# Mutations in an antibody Fv against a cnidarian replication protein A 14 kDa subunit-like protein

Target (possibly a single domain; residues unprefixed): MEAKQYVNGAMLSSNIGRSVCAIGKVTSMNPNGMGFQIMLADGKIVKVQLEEQLDEPLEGYVQLIARVNRDTSLTAQNLVSFGSGEIDLEIFNKTLNTMTTYPEFFSNVPGVA

Starting Fv (heavy chain H:, light chain L:, each numbered sequentially): VH: DVQLQESGPSLVKPSQTLSLTCSVTGDSITLSTWSWIRKFPGNRLEYMGYVESDGDTGYNPSLKSRISITRDTSKNQYYLDLNSVTTEDTATYYCANLYFGYWGQGTLVTVSA VL: DIVLTQSPATLSVTPGNSVSLSCRASQSVSRRLHWYQQKSHESPRLLIKYATRSMSGIPSRFSGSGSGTDFTLSINSVETEDFGMYFCQQDYSSVVTFGGGTKLEIK

Backbone model:
């Protein structure tokens, strides 16, 4: 099983068809509970599709493993809520940009939490 | 804090298009999903549709042939167009963000010859 | 469409007493049932989301319970500012629907 890459919104178009790991802040939930929107580390808002309705509120920060769809939306494969915990997305985004700039130093780092 | 305000005509003739504007202050409309809801005489509420952070829309099937929701992100406004109105479309129209529970004051639109 | 039936249509109460408002769904909505208050000449105010979670700033005398098809909004020790309309709303289906409302009025 391959390690999943952590991504921000700018990285989605280069990962179409792949499974990625993302951390973001929930900004809305769709009617029917089959989708929501999150703000990724670079501030981009991305739609996330679910395969099952959630029975619990989805608020605050979440981590997901998701497949990148052709329209750069995500289909969630696994979802973990940080509850009331906060994530410093600015620091996380700087880390992601460093890993993208120097891929040869990070090629064996596991991308799944 | 976030505020929503409806504006538009209070009187529309049958067969015309009802057009309303929602002006949003305190947050960007590109960060969440925004809806239109109407309340008929007799206190019956009807969900009309929404526009997502990326401009995608969803409509109540009972209105789908007549409704259009659009936005202008540079003005931080979103709009309702309801075509071919009848007296049965007389209602108080609200713009809202149901995820956060923000509602405008509502605007009464009367459809009358 | 999922029909939400609220009962009673009108509920008369003396301030200080406690009341319960009922919302029944025509099919299960799991916990995706939300409660609003609307006073005369005001917009709806979200009180409770997901059946039981109180919104910030809502007095503790308001609480929600239930799941599936039967839901209750409870108001302990009703205050004069609580009089008005109460609506339930579901977003379990792609078509959001609202209940017909319960009017809470002074006895």
């Amino acid at each position: 099983m391959e390690a999943k890459q952590y991504v921000n919104g700018a990285m989605l178009s280069s990962n179409i068809g792949r499974s990625v790991c993302a951390i973001g802040k929930v900004t809305s939930m769709n009617p029917n509970g089959m989708g929501f929107q999150i703000m990724l580390a670079d501030g981009k808002i991305v739609k996330v599709q679910l395969e099952e309705q959630l029975d619990e509120p989805l608020e605050g920060y979440v981590q997901l493993i998701a497949r990148v769809n052709r329209d750069t939306s995500l289909t969630a494969q696994n979802l973990v809520s940080f509850g009331s915990g906060e994530i410093d997305l600015e620091i996380f985004n700087k880390t992601l940009n460093t890993m993208t700039t120097y891929p040869e130093f990070f090629s064996n780092v596991p991308g799944v939490a | 804090d976030v505020q929503l305000q409806e504006s538009g005509p209070s009187l529309v003739k049958p067969s015309q298009t009802l057009s309303l504007t929602c002006s949003v202050t305190g947050d960007s409309i590109t960060l969440s999903t925004w809806s239109w809801i109407r309340k008929f005489p007799g206190n019956r509420l009807e969900y009309m549709g929404y526009v997502e952070s990326d401009g995608d829309t969803g409509y109540n099937p009972s209105l789908k042939s007549r409704i259009s929701i659009t936005r202008d992100t540079s003005k931080n406004q979103y709009y309702l167009d309801l075509n071919s109105v009848t007296t049965e479309d007389t209602a108080t129209y609200y713009c809202a963000n149901l995820y956060f529970g923000y509602w405008g004051q509502g605007t009464l639109v009367t459809v009358s010859a | 469409d999922i029909v939400l039936t609220q009962s009673p249509a009108t509920l008369s109460v003396t301030p200080g007493n406690s009341v319960s408002l009922s919302c029944r769904a025509s099919q299960s909505v799991s916990r995706r049932l939300h409660w609003y208050q609307q006073k005369s000449h005001e917009s709806p105010r979200l009180l409770i989301k997901y059946a039981t979670r109180s919104m910030s700033g809502i007095p503790s005398r308001f609480s929600g319970s239930g799941s599936g098809t039967d839901f209750t909004l409870s108001i302990n020790s009703v205050e004069t500012e609580d009089f008005g309309m109460y609506f339930c709303q579901q977003d379990y289906s792609s078509v959001v629907t609202f209940g017909g409302g319960t009017k809470l009025e002074i006895k």

All structures and outcomes here were predicted computationally, and none was tested by experiment.

1. Mutating L:arginine 53 to proline and L:aspartate 91 to methionine made binding less likely, by the model. L:Arg53, in the framework-adjacent part of CDR-L2, had formed a salt bridge with Glu59, which proline cannot make. L:Asp91, in CDR-L3, had only grazed Pro31, Asn32 and Gly33. The variant had no reliable pose, and the starting design remained the running best.

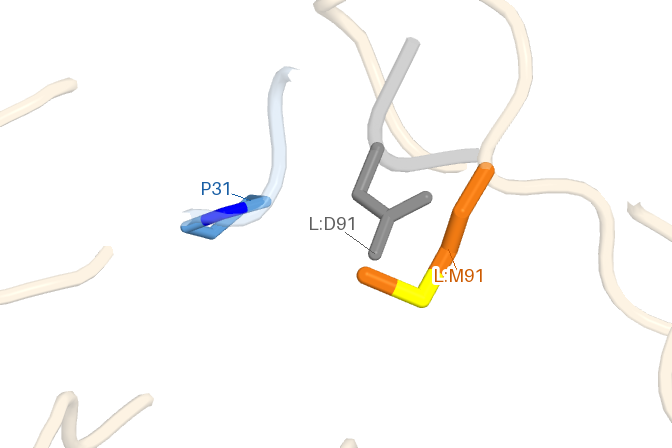
L:aspartate 91 to methionine near Pro31, with the old side chain gray, the new one orange and the target's residues blue. These views use one predicted model apiece and draw its polar contacts as dashes; the text goes by what most predictions agree on, which may be fewer bonds.

2. H:serine 53 to arginine, with L:arginine 32 to leucine, underperformed badly in silico. H:Ser53 in CDR-H2 had hydrogen-bonded to Gln37, and L:Arg32 in CDR-L1 to the Leu54 backbone. The new complex was uncertain, but arginine may have crowded the serine's site, and leucine's side chain cannot donate a hydrogen bond.

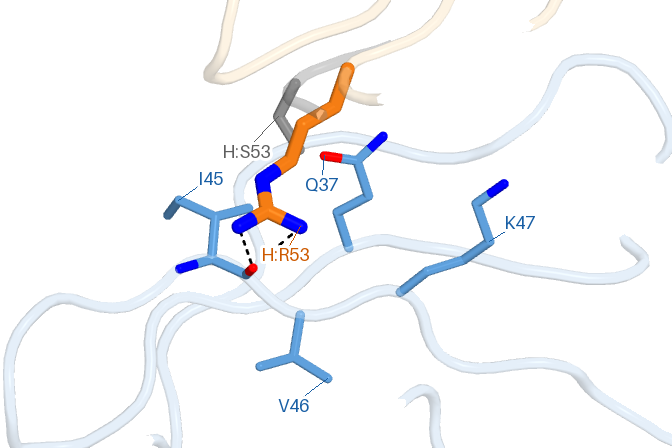
H:serine 53 to arginine, with Gln37, Ile45 and Lys47.

3. H:tyrosine 50 to histidine was expected to hurt greatly. This CDR-H2 tyrosine had rested against Pro31, in a target loop. Although the model could not place the variant confidently, a smaller, more polar ring was plausibly a poorer partner for the nonpolar proline.

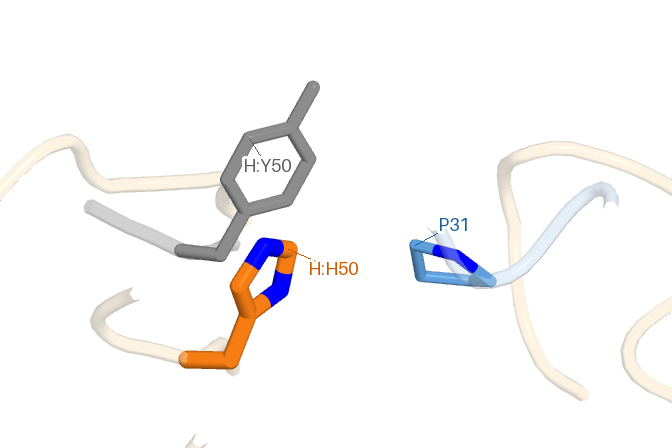
H:tyrosine 50 to histidine beside Pro31.

4. With H:tyrosine 99 to glycine and H:phenylalanine 100 to histidine, the Fv was expected to be a much weaker binder. In CDR-H3, H:Tyr99 had lain along the strand from Val26 to Met29 and hydrogen-bonded to the Leu58 backbone, while H:Phe100 touched Thr27. No dependable pose emerged. Removing so much aromatic surface probably mattered, though the two mutations could not be separated.

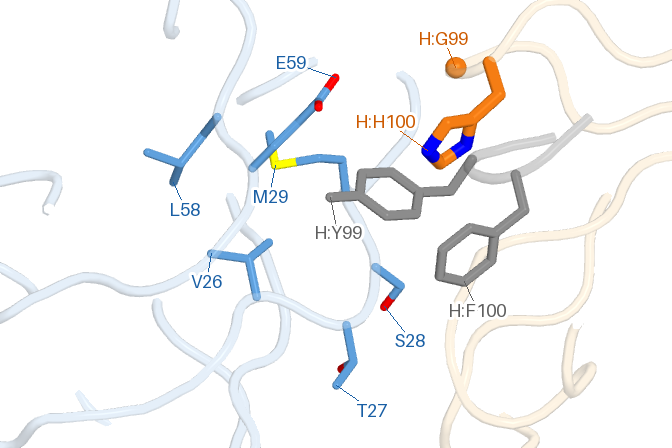
H:tyrosine 99 to glycine and H:phenylalanine 100 to histidine, with Val26 to Met29 and Leu58.

5. The pairing of H:leucine 31 to serine and L:serine 94 to glutamine underperformed in silico. H:Leu31 in CDR-H1 had contacted Ile45 and made a backbone hydrogen bond to Thr27; L:Ser94 in CDR-L3 had sat against Asn32. Serine may have been too short to reach Ile45, but the binding mode was unresolved.

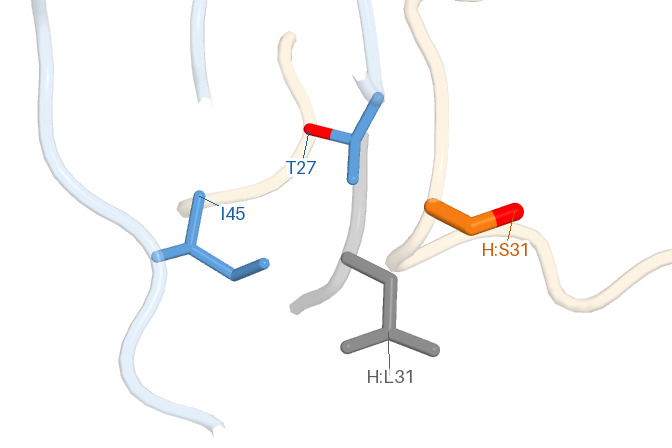
H:leucine 31 to serine, with Thr27 and Ile45.

6. Binding became far less likely, by the model, after H:tyrosine 99 to methionine and L:serine 93 to tyrosine. Methionine is hydrophobic but lacks tyrosine's flat ring and hydroxyl. The other mutation added bulk where serine had just brushed Pro31 and Asn32. Either could have contributed, and the predicted arrangement was unreliable.

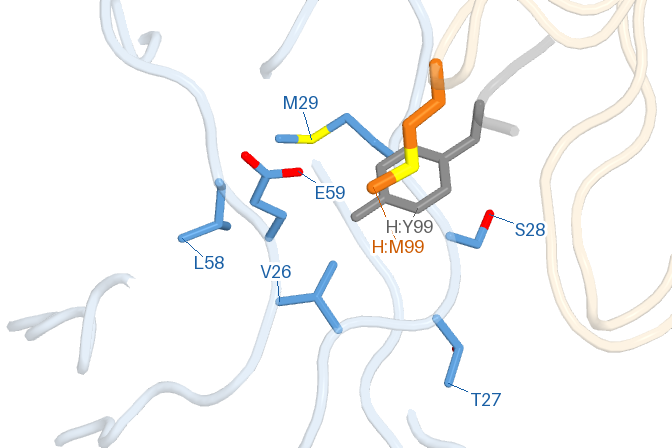
H:tyrosine 99 to methionine, with Val26 to Met29 and Leu58.

7. L:aspartate 91 to tyrosine and L:serine 94 to asparagine were together expected to hurt severely. Both enlarged CDR-L3 side chains facing the loop around Pro31 and Asn32. Crowding was a possible cause, though there was no trustworthy pose to confirm it.

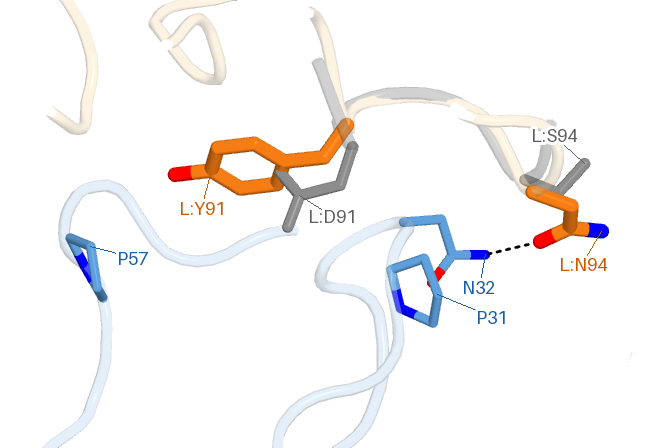
L:aspartate 91 to tyrosine and L:serine 94 to asparagine, with Pro31, Asn32 and Pro57.

8. On its own, L:arginine 53 to glutamine gave what was expected to be a far weaker binder. Neutral glutamine could not keep the salt bridge to Glu59 and presumably offered too little in exchange. Its own contacts could not be established.

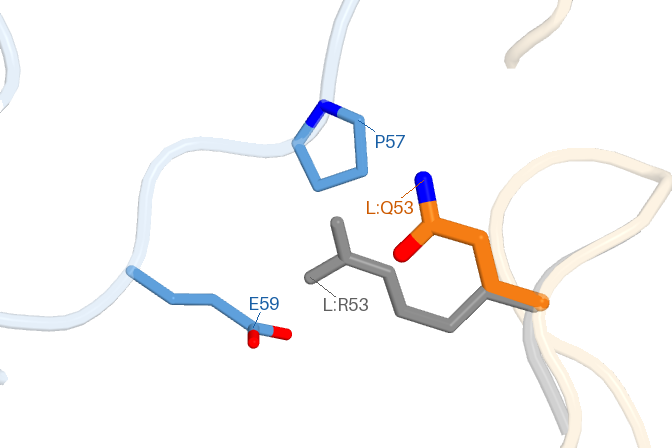
L:arginine 53 to glutamine, laid onto the earlier design's pose, with Pro57 and Glu59.

9. H:tyrosine 99 to methionine, now with L:arginine 32 to valine, underperformed by a wide margin in silico. The pair removed the ring covering Val26 to Met29 and both residues' hydrogen-bonding groups, which had reached the Leu58 and Leu54 backbones. The model settled on no clear complex, and neither loss could be singled out.

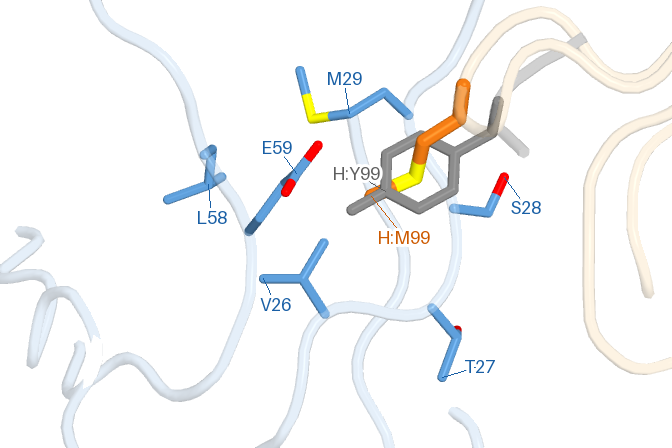
H:tyrosine 99 to methionine, with Val26 to Met29, Leu58 and Glu59.

10. Changing H:leucine 31 to aspartate and L:serine 94 to tryptophan left the Fv much less likely to bind, by the model. A charge beside hydrophobic Ile45 may have been costly, as may a large ring where serine had met Asn32. With the pose in doubt, both remained conjectures.

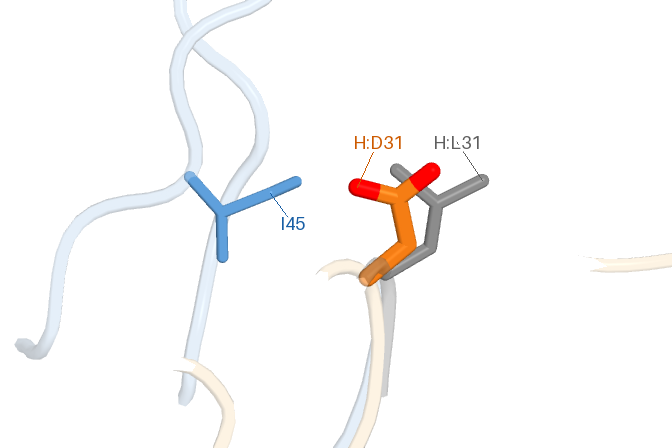
H:leucine 31 to aspartate, laid onto the earlier design's pose, with Ile45.

11. L:arginine 53 to tyrosine outperformed the starting design in silico and became the running best. The salt bridge to Glu59 gave way to packing against Pro57. Elsewhere, H:Thr33 gained a hydrogen bond to Ser28, and L:Arg31 and L:Arg32 came against Asp55 and Gln53, while H:Glu52 lost its bond to Asn30. Aromatic rings pack well on proline, which may explain why tyrosine made up for the lost charge when glutamine had not.

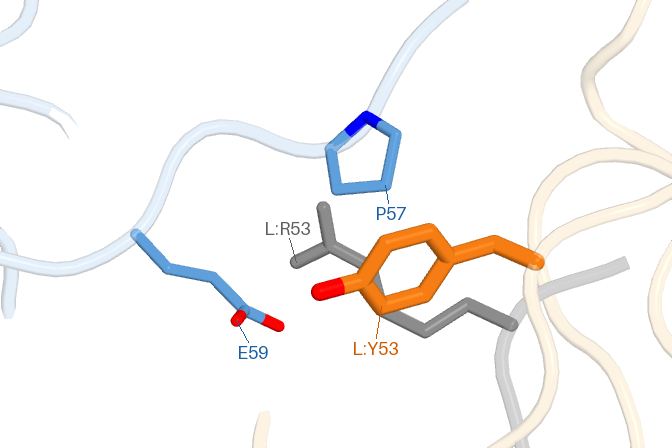
L:arginine 53 to tyrosine, with Pro57 and Glu59.

12. H:leucine 31 to asparagine and H:phenylalanine 100 to tyrosine were jointly expected to help, and both were carried forward. Asparagine, neutral and near leucine in size, kept the Ile45 contact and the backbone bond to Thr27. Both rings at H:100 only skimmed Thr27. The gains appeared elsewhere: H:Thr33 and H:Glu52 hydrogen-bonded to Asn30, and H:Asp54 packed against Lys47. Neither mutation could be credited alone.

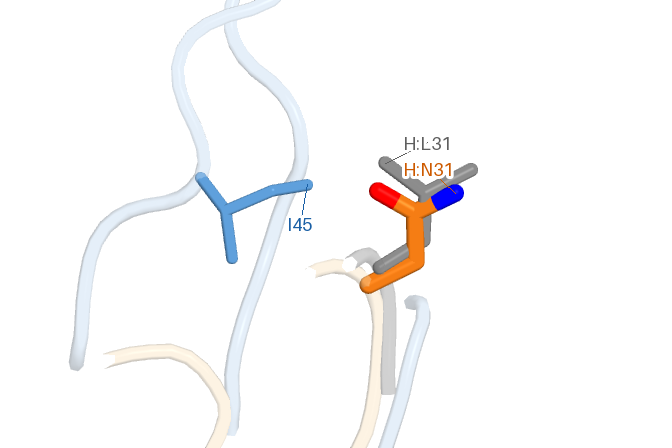
H:leucine 31 to asparagine beside Ile45.

13. H:tyrosine 50 to phenylalanine performed about the same in silico, so the running best kept its tyrosine. Phenylalanine still met Pro31, which L:Asp91 now also contacted. Together with step 3, this suggested that the six-membered aromatic ring mattered and its hydroxyl was dispensable.

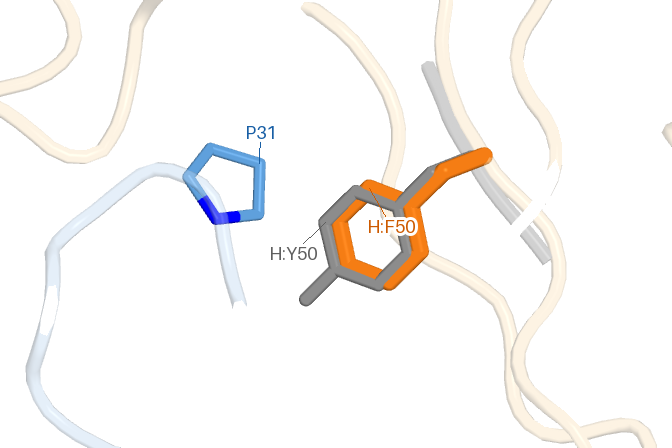
H:tyrosine 50 to phenylalanine beside Pro31.

14. Combining H:asparagine 31 to serine with L:tyrosine 53 to glutamine produced what was expected to be a weaker binder, and it was set aside. Serine kept the backbone bond to Thr27 but lost Ile45. Glutamine still touched Pro57, though without a ring. L:Arg31 traded packing on Asp55 for a salt bridge with Glu56, L:Asp91 met Pro31, and H:Thr33 lost its bond to Asn30. Poorer packing at either mutated site could have been responsible.

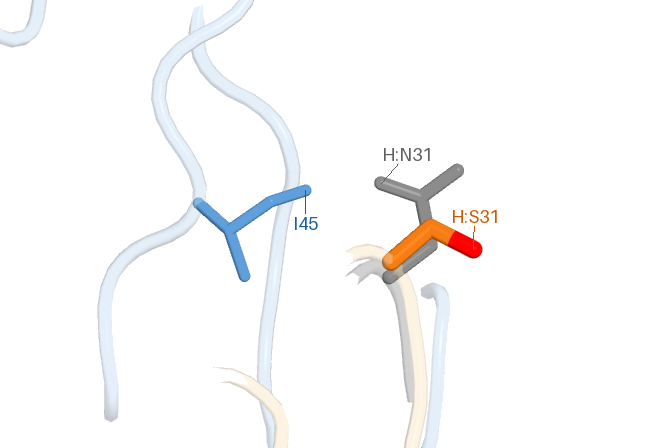
H:asparagine 31 to serine beside Ile45.

15. L:aspartate 91 to serine and L:tyrosine 92 to serine made the Fv more likely to bind, by the model, giving a new running best. Position L:91 exchanged a backbone hydrogen bond with Asn32 for one with Gln53, while L:92 kept its backbone bond to Gln53 but stopped packing there. H:Tyr47 and H:Leu98 closed onto Pro31, and L:Arg32 hydrogen-bonded to Gln53, although H:Ser32 lost its bond to the Thr27 backbone. The smaller side chains may together have let the target's loops sit closer.

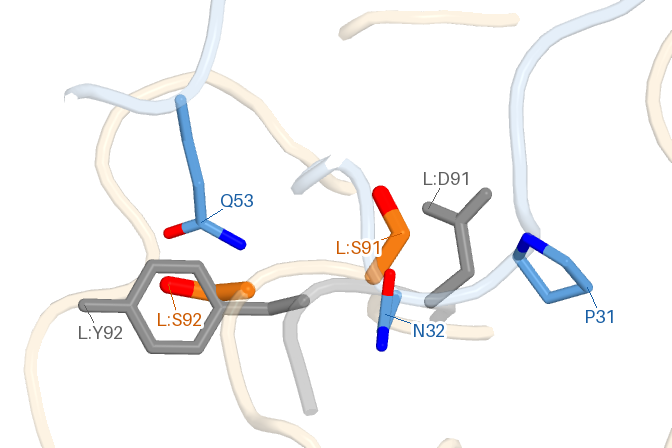
L:aspartate 91 to serine and L:tyrosine 92 to serine, with Pro31, Asn32 and Gln53.

16. H:aspartate 54 to glycine was expected to hurt and was not kept. The aspartate had packed against Lys47 and formed a salt bridge with it, whereas glycine held no lasting contact. H:Ser32 regained its bond to Thr27, but three contacts disappeared: H:Glu52 with Asn30, H:Ser53 with Gln37, and H:Leu98 with Pro31. The charge pair probably helped hold CDR-H2 in place.

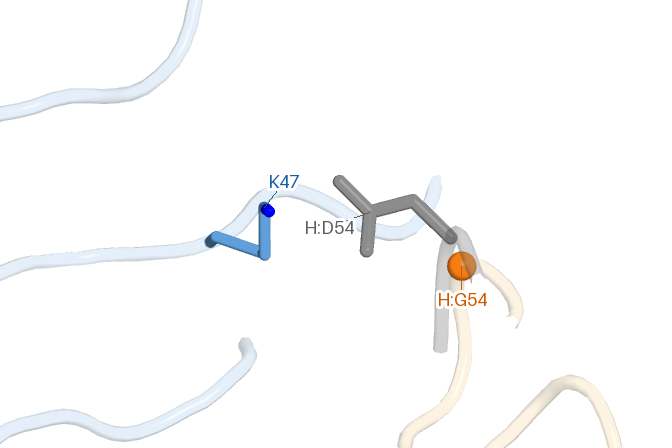
H:aspartate 54 to glycine beside Lys47.

17. H:tyrosine 99 to valine fell far below the running best in silico. Valine reached only Met29, giving up Val26, Thr27, Ser28 and the hydrogen bond to Leu58. H:Asn31, H:Ser32 and H:Thr33 also lost hydrogen bonds to that strand. This single mutation suggested that the tyrosine both covered the strand and supported the grip of CDR-H1, consistent with steps 4, 6 and 9.

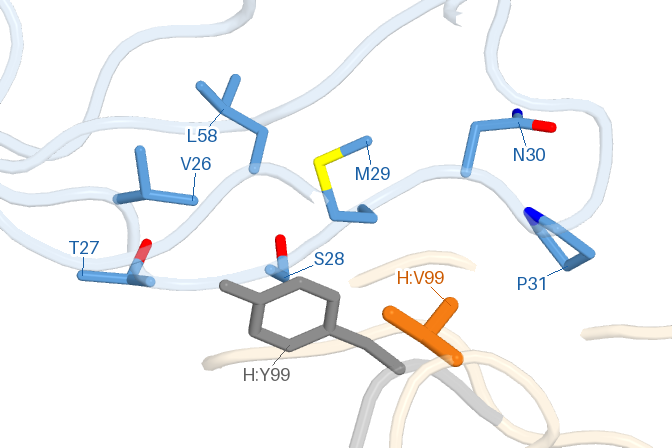
H:tyrosine 99 to valine, with Val26 to Pro31 and Leu58.

The best design overall came from step 15 and carried H:Asn31, H:Tyr100, L:Tyr53, L:Ser91 and L:Ser92. It far outperformed the starting Fv in silico, and its interface was predicted with confidence.

Final sequence: VH: DVQLQESGPSLVKPSQTLSLTCSVTGDSITNSTWSWIRKFPGNRLEYMGYVESDGDTGYNPSLKSRISITRDTSKNQYYLDLNSVTTEDTATYYCANLYYGYWGQGTLVTVSA VL: DIVLTQSPATLSVTPGNSVSLSCRASQSVSRRLHWYQQKSHESPRLLIKYATYSMSGIPSRFSGSGSGTDFTLSINSVETEDFGMYFCQQSSSSVVTFGGGTKLEIK

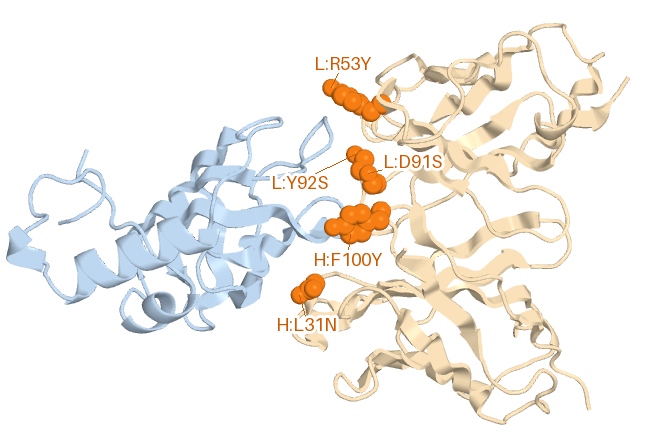
The final complex, with the target pale blue, the binder pale orange and the side chains that differ from the start as orange spheres.

For this target, the predictions favored aromatic rings at three sites: tyrosine at H:99 across Val26 to Met29, tyrosine or phenylalanine at H:50 against Pro31, and tyrosine at L:53 against Pro57. They also favored an acidic side chain at H:54, which joined H:Glu52 and H:Asp56 around Lys47. With less certainty, because the mutations came in pairs, they favored a neutral, medium-sized residue at H:31 beside Ile45, tyrosine at H:100 by Thr27, serines at L:91 and L:92, and keeping H:Ser53 by Gln37 and L:Arg32 by Gln53 and Asp55. They argued against a nonaromatic residue at H:99, histidine at H:50, glutamine at L:53, glycine at H:54 and, tentatively, added bulk in CDR-L3 near Pro31 and Asn32.